Antibody side chains at the surface of a Streptomyces carrier domain

A phenylalanine projecting from a helix was the landmark of this site on the target, a carrier domain-containing protein from Streptomyces. The binder was an antibody Fv. Every structure and binding outcome described here came from computation rather than experiment.

Target sequence: MTAGPRAGELTEPYERRIAEIWTAALGVPVTTAGHDFFAGGGDSFQAALATAQVRREWGLEITVQLLIDHPVVGDFADRVAQFVEEQ

Starting design: VH: EVQLVQSGAEVKKPGSSVKVSCKASGGNFRESAISWVRQAPGQGLEWMGGIITVLDITNYAQKFQGRVTITADESTSTAYMELSSLRSEDTAVYYCARYEANNDPPGQGSISWGQGTLVTVSS VL: NFMLTQPHSVSESPGKTVTISCTRSSGSISGASYYWYQQRPGSAPTTVIYRNSNRPSGVPDRFSGSIDSSSNSASLTISGLKTEDEADYYCQSLEKTSSFGVFGGGTKLTVL

Predicted starting complex, target first:
């Protein structure tokens, strides 16, 4: 059950770094694990910028679709962590 | 500050192609998107397509699919729009517009416009 | 596959307030971010509102943007109208799941 932990503080290392990446792409602070990239006006261009930085940061071959499918920063960070650990 | 300088006006014959350039100075070209928008005489703005430079992702309006090609060259900070099989209805001012997502300083996430390039298609 | 509908023209007196609507024909207004451009005759457009409600540096605070889910529309509001505000105004959407850009048909603002 993955409920609830995404409403609170940024506690995971990937969450903190990805929140910084999203902040840079969105131009607004991402300060909680429950932050939704698209709620409040994030768009596909900003999502592509965030995705490109995640690819560079961890050497991943993810696409913007991963962020579209997991728009909450905590959920997205979990997926990134899984990809990094599977390399 | 970001400036977009477009190539000069062109007069073309029907059936030919045109390639308009859009050179960016200032900002981070790699972390931008470039849209191409045209405006026929007395008409409104019409989106043709765009490119997200960092991922080389292109999208085209369905009306122009198959006739338009949008590219970018990071080494020269220049975007290009090529429109083929020209006809008189393609006579318009063609604009590039640059979207930046970064807001440092605040307000830098806006859109900058090039000066426009008149393309006249006549026989 | 949708349209953005703007009134063809609006007019109002100096010092008054005008609101220009941009109504989305299908899908939720919340599925995109909205931009507003001012274009004076013979000039390239300039941005007056980006991402629904933000003003670029140098745009007076009498320009404001908003979204209304109940009418499925975005709006540009210009208060304290000045004669220099006379121009064409375009709205544009930028979709969250695509780079798809749609422009409204444009509104000619006359300040009398």

Numbering runs sequentially along each chain. Binder residues are labelled heavy or light, and all others belong to the target.

At the start, the landmark Phe45 lay against heavy Ala33, Ile52, Tyr99 and Ala101. Further along the target helix, heavy Val54 and Leu55 together covered target Ala48 and Ala52, and heavy Glu31 paired with target Arg56. The light chain's CDR-L3 met target Phe38, Asp43 and Ser44. Each mutant was made from the incumbent, the best design so far, and compared with it.

Mutant 1. With heavy V54M + light T97L, the binder was predicted to hold the target less firmly. Heavy Val54 in CDR-H2 had rested on target Ala52, while light Thr97 in CDR-L3 had grazed target Ser44 and Ile68. The mutant could not be placed reliably. Either larger side chain may have caused crowding, but their effects could not be separated.

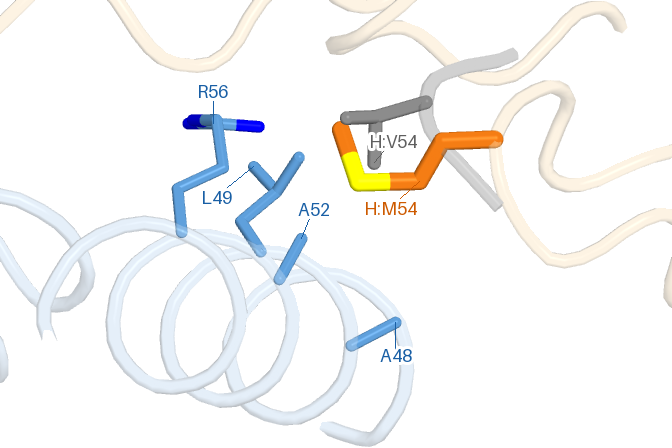
Heavy V54M near target Ala48, Leu49, Ala52 and Arg56, with the old side chain gray, the new one orange and the target's residues blue. These views use one predicted model apiece and draw its polar contacts as dashes; the text goes by what most predictions agree on, which may be fewer bonds.

Mutant 2. The heavy A101W mutant was expected to bind the target worse. This CDR-H3 alanine had pressed its methyl group against target Phe45, and no dependable binding geometry emerged with tryptophan. The space beside the phenyl ring was probably too small for an indole.

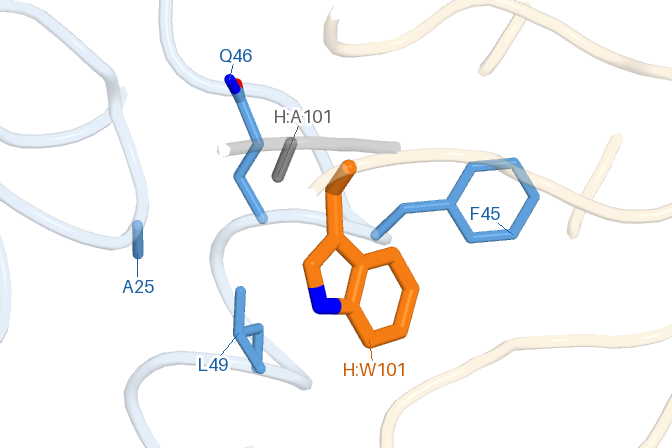
Heavy A101W with target Ala25, Phe45, Gln46 and Leu49.

Mutant 3. The takeaway for light R51Q was that predicted binding deteriorated. The CDR-L2 arginine had only brushed target Gly41 and Gln46, and the mutant's placement was uncertain, so the contacts explained little. Losing a positive charge near target Asp43 may have mattered.

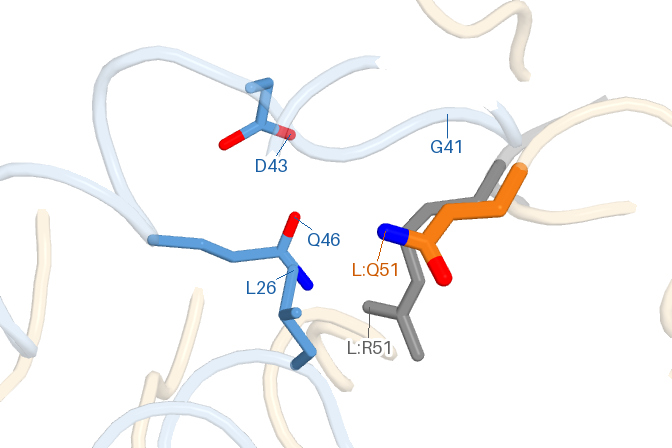
Light R51Q, laid onto the earlier pose, with target Gly41, Asp43 and Gln46.

Mutant 4. In silico, the heavy A33N mutant's affinity improved greatly over the incumbent's. Both the old and new CDR-H1 residues lay against target Phe45, but the surroundings shifted. Heavy Val54 reached target Ala48, heavy Leu55 reached target Thr51, and light Thr97 settled on target Phe38. Meanwhile heavy Ile52 left target Ala48, and light Leu94 left target Asp43. The gain plausibly came from this reseating more than from any bond made by the amide. This mutant became the incumbent.

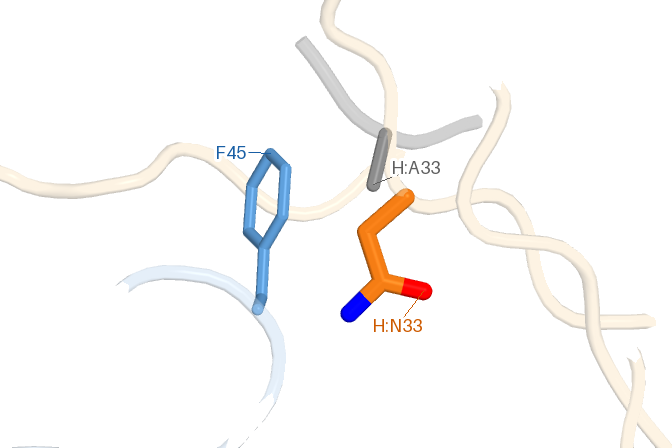
Heavy A33N beside target Phe45.

Mutant 5. With heavy V54A, the modelled binder held the target far less firmly. Valine had covered target Ala48 and Ala52, whereas alanine merely skimmed target Leu49 and Ala52. Heavy Ile52 regained target Ala48, but light Thr97 slipped off target Phe38, and light Ser99 lost a hydrogen bond to target Ser44. Alanines make a low patch on a helix, so the binder probably had to supply the nonpolar bulk.

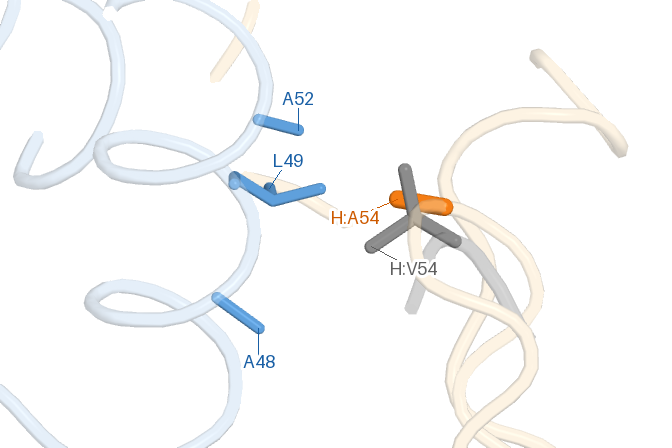
Heavy V54A with target Ala48, Leu49 and Ala52.

Mutant 6. The heavy N102W + light K96H mutant was predicted to bind far worse. Heavy Asn102 in CDR-H3 had lightly touched target Leu26, Gly27 and Gln46. Light Lys96 in CDR-L3 had hydrogen-bonded to the backbone of target Phe38 and, through its own backbone, to that of target Ser44. No trustworthy complex resulted. Tryptophan's bulk, histidine's shorter reach or both could have been responsible.

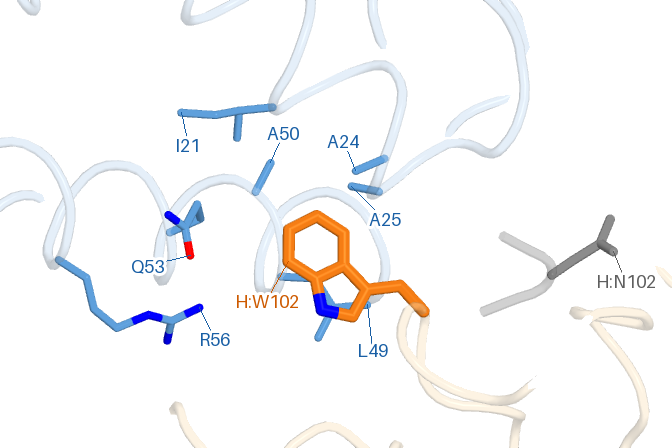
Heavy N102W, laid onto the earlier pose, with target Ala24, Ala25, Leu49 and Gln53.

Mutant 7. For heavy I52M, computed binding deteriorated. Methionine kept this CDR-H2 position's contact with target Phe45, and heavy Val54 gained target Leu49, but the hydrogen bond from light Ser99 to target Ser44 disappeared. Branched isoleucine may have braced the ring better than flexible methionine did.

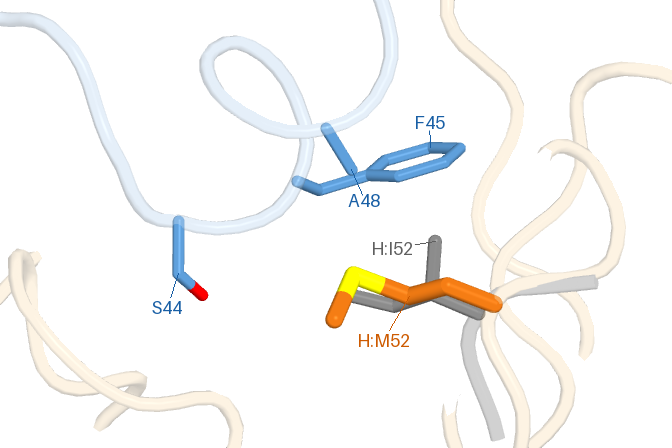
Heavy I52M with target Ser44, Phe45 and Ala48.

Mutant 8. The heavy E31L mutant's computed affinity declined relative to the incumbent's. Glutamate in CDR-H1 had both leaned on target Leu49 and formed a salt bridge with target Arg56. Leucine preserved only the nonpolar contact. The missing charge was the likely cost, especially as heavy Arg30 had sat near that same target arginine in the starting design.

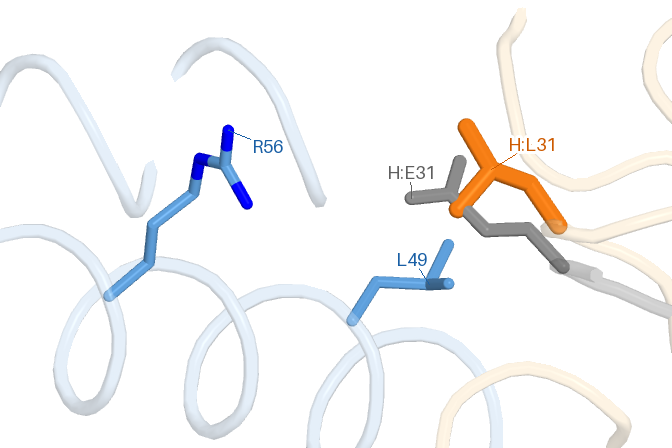
Heavy E31L with target Leu49 and Arg56.

Mutant 9. With light R51Y, the binder was expected to hold the target much less firmly. In this incumbent, the arginine formed a salt bridge with target Asp43 and a hydrogen bond to target Gln46. Tyrosine left the binding orientation unresolved. Like glutamine earlier, it was neutral, which suggested that this position needed its positive charge.

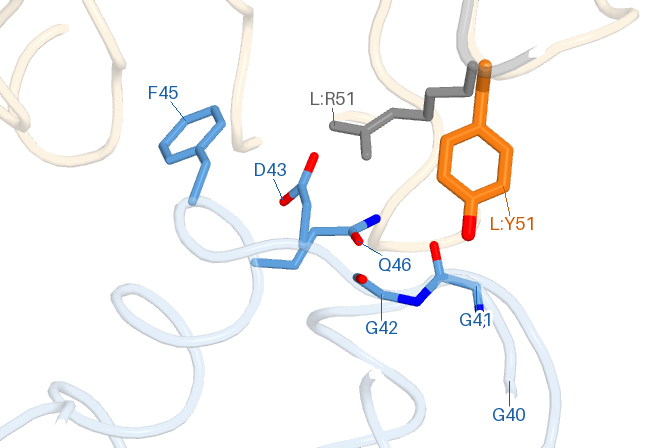
Light R51Y, laid onto the earlier pose, with target Gly41, Asp43, Phe45 and Gln46.

Mutant 10. The heavy L55V + light S98Y mutant bound far worse in the model. Heavy Leu55 in CDR-H2 had spanned target Ala48, Thr51 and Ala52, while light Ser98 in CDR-L3 had just reached target Ser44. The new contacts could not be assigned with confidence. Valine may have been too short or tyrosine too large, but neither was tested alone.

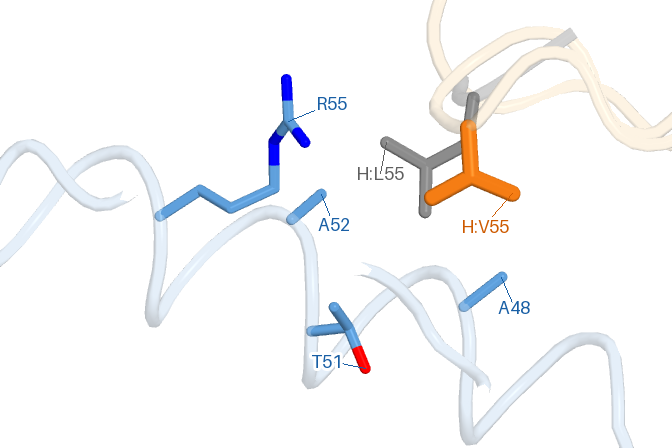
Heavy L55V with target Ala48, Thr51, Ala52 and Arg55.

Mutant 11. The takeaway for heavy A101P was a drop in predicted binding. Alanine's close contact with target Phe45 faded to a glancing one, and light Ser99 lost its hydrogen bond to target Ser44. Proline restricts the backbone and may have bent CDR-H3 away from the ring.

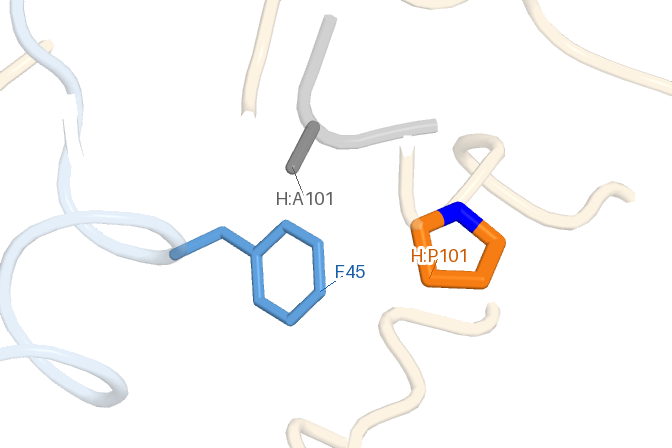
Heavy A101P beside target Phe45, with the old binder laid onto the new pose.

Mutant 12. In silico, the affinity of heavy N33A + light S99D fell far below the incumbent's. Heavy Asn33 had lain against target Phe45, and light Ser99 in CDR-L3 had hydrogen-bonded to target Ser44. The mutant had no reliable placement. It undid the earlier favorable mutation and also put a carboxylate in the neighborhood of target Asp43, and either change could have hurt.

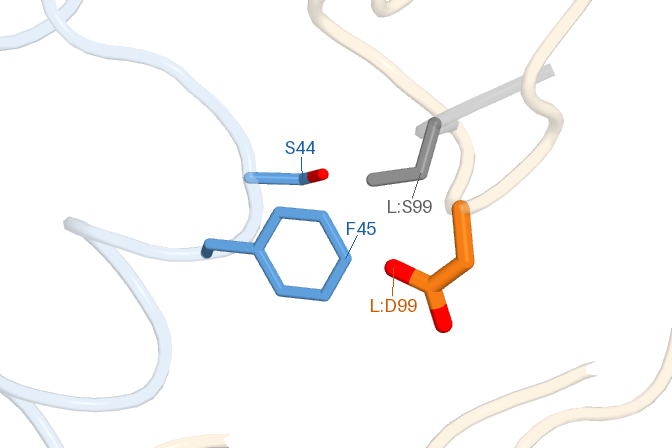
Light S99D with target Ser44 and Phe45.

Mutant 13. With heavy Y99R, the binder was predicted to hold the target more firmly. In the incumbent, this CDR-H3 tyrosine scarcely met target Phe45. Arginine lay against the ring and formed a salt bridge with target Asp43, so its long stem and charged tip apparently suited the adjoining aromatic and acidic surfaces. Heavy Ile52 also regained target Ala48, and light Lys96 came against target Asp43. The new incumbent carried heavy A33N + Y99R.

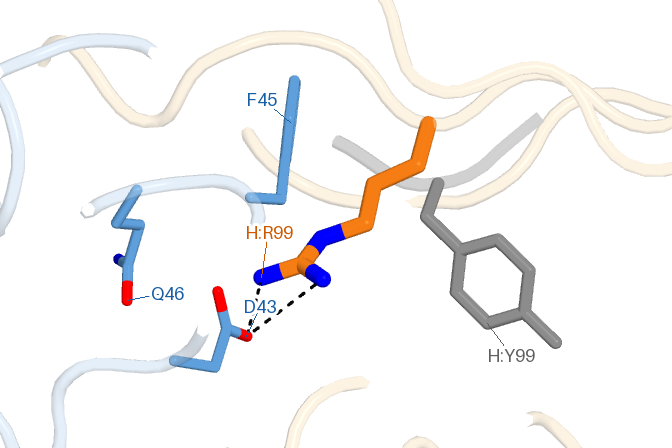
Heavy Y99R with target Asp43, Phe45 and Gln46.

Mutant 14. The heavy L55T + R99N mutant was computed to bind much worse. Heavy Leu55 had covered target Ala48, Thr51, Ala52 and Arg55, and heavy Arg99 had engaged target Asp43 and Phe45. No convincing arrangement was found for the mutant. The shorter, neutral polar replacements presumably gave up both packing and charge pairing, in unknown proportions.

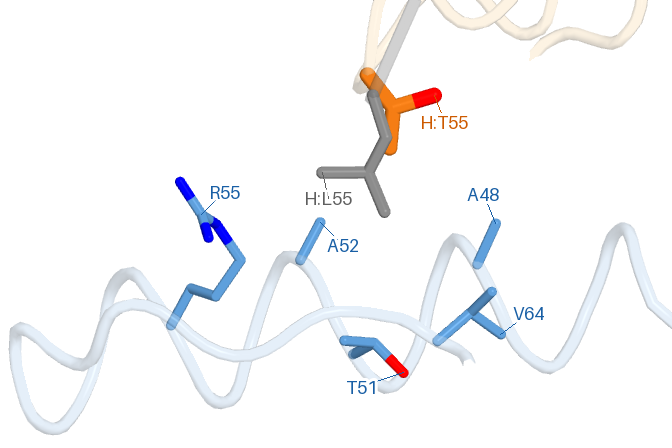
Heavy L55T with target Ala48, Thr51, Ala52 and Arg55.

Mutant 15. For heavy N33A + E100G, predicted binding improved. Heavy Ala33 lay against target Phe45 as asparagine had, and heavy Gly100 in CDR-H3 grazed the ring as glutamate had. Heavy Asn102 newly settled on target Gly27. Glycine may have let the loop adjust or removed an unhelpful charge, but it was not tested alone. Asparagine was evidently dispensable in this setting, and both mutations were carried forward.

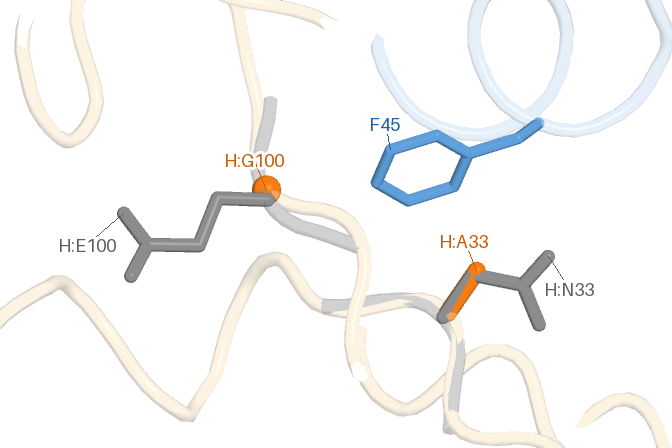
Heavy N33A + E100G beside target Phe45.

Mutant 16. The modelled affinity of heavy R99S + light Y35T declined sharply relative to the incumbent's. Heavy Arg99 had bridged to target Asp43 and flanked target Phe45, whereas light Tyr35 in CDR-L1 had only brushed target Asp43. The mutant's position on the target was uncertain. Losing the arginine seemed the likelier cause, though the light-chain mutation could have contributed.

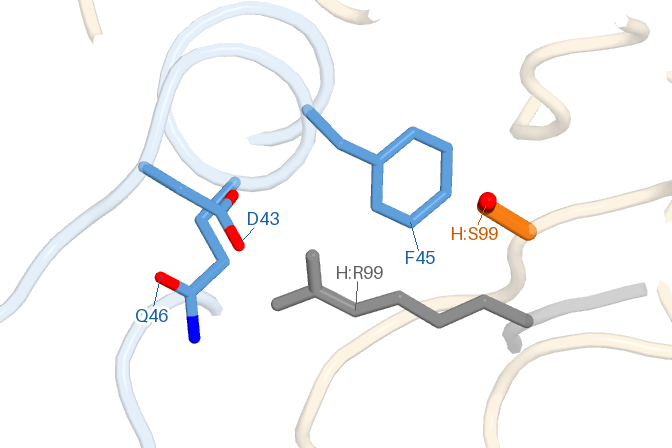
Heavy R99S with target Asp43, Phe45 and Gln46.

Mutant 15 was the best design overall, with a confidently modelled interface and far better predicted binding than the start. Because heavy position 33 had returned to alanine, its net mutations were heavy Y99R + E100G.

Final design: VH: EVQLVQSGAEVKKPGSSVKVSCKASGGNFRESAISWVRQAPGQGLEWMGGIITVLDITNYAQKFQGRVTITADESTSTAYMELSSLRSEDTAVYYCARRGANNDPPGQGSISWGQGTLVTVSS VL: NFMLTQPHSVSESPGKTVTISCTRSSGSISGASYYWYQQRPGSAPTTVIYRNSNRPSGVPDRFSGSIDSSSNSASLTISGLKTEDEADYYCQSLEKTSSFGVFGGGTKLTVL

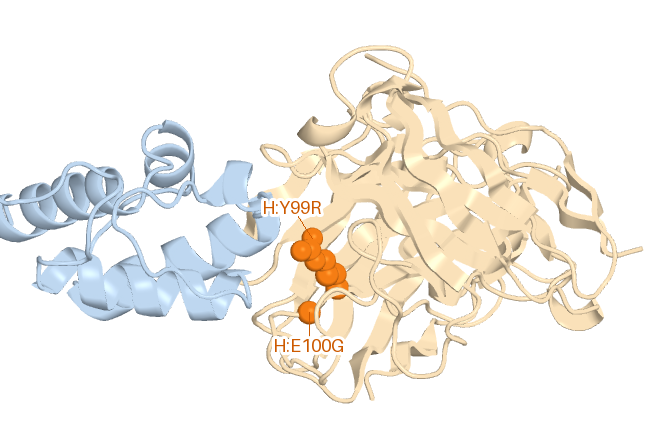
The whole final complex, with the target pale blue, the binder pale orange and the side chains that differ from the start as orange spheres.

The predictions favored a close fit around target Phe45, built from branched heavy Ile52, small heavy Ala101 and, depending on context, alanine or asparagine at heavy position 33. They favored positive charge near target Asp43, from heavy Arg99 and light Arg51, and the best design had glycine at heavy position 100. Along the target helix, they preferred aliphatic heavy Val54 and Leu55 over the alanine patch. They also preferred glutamate to leucine at heavy position 31, although the final model kept only its contact with target Leu49. Light Lys96, Thr97 and Ser98 covered the edge at target Phe38 and Ser44, partly through backbone hydrogen bonds.

The predictions disfavored tryptophan or proline at heavy position 101, methionine at heavy position 52, a smaller side chain at heavy position 54 and neutral replacements for light Arg51. Shortening heavy Leu55 or Arg99, or adding bulk or negative charge to CDR-L3, also looked unfavorable, though that evidence came only from paired mutations.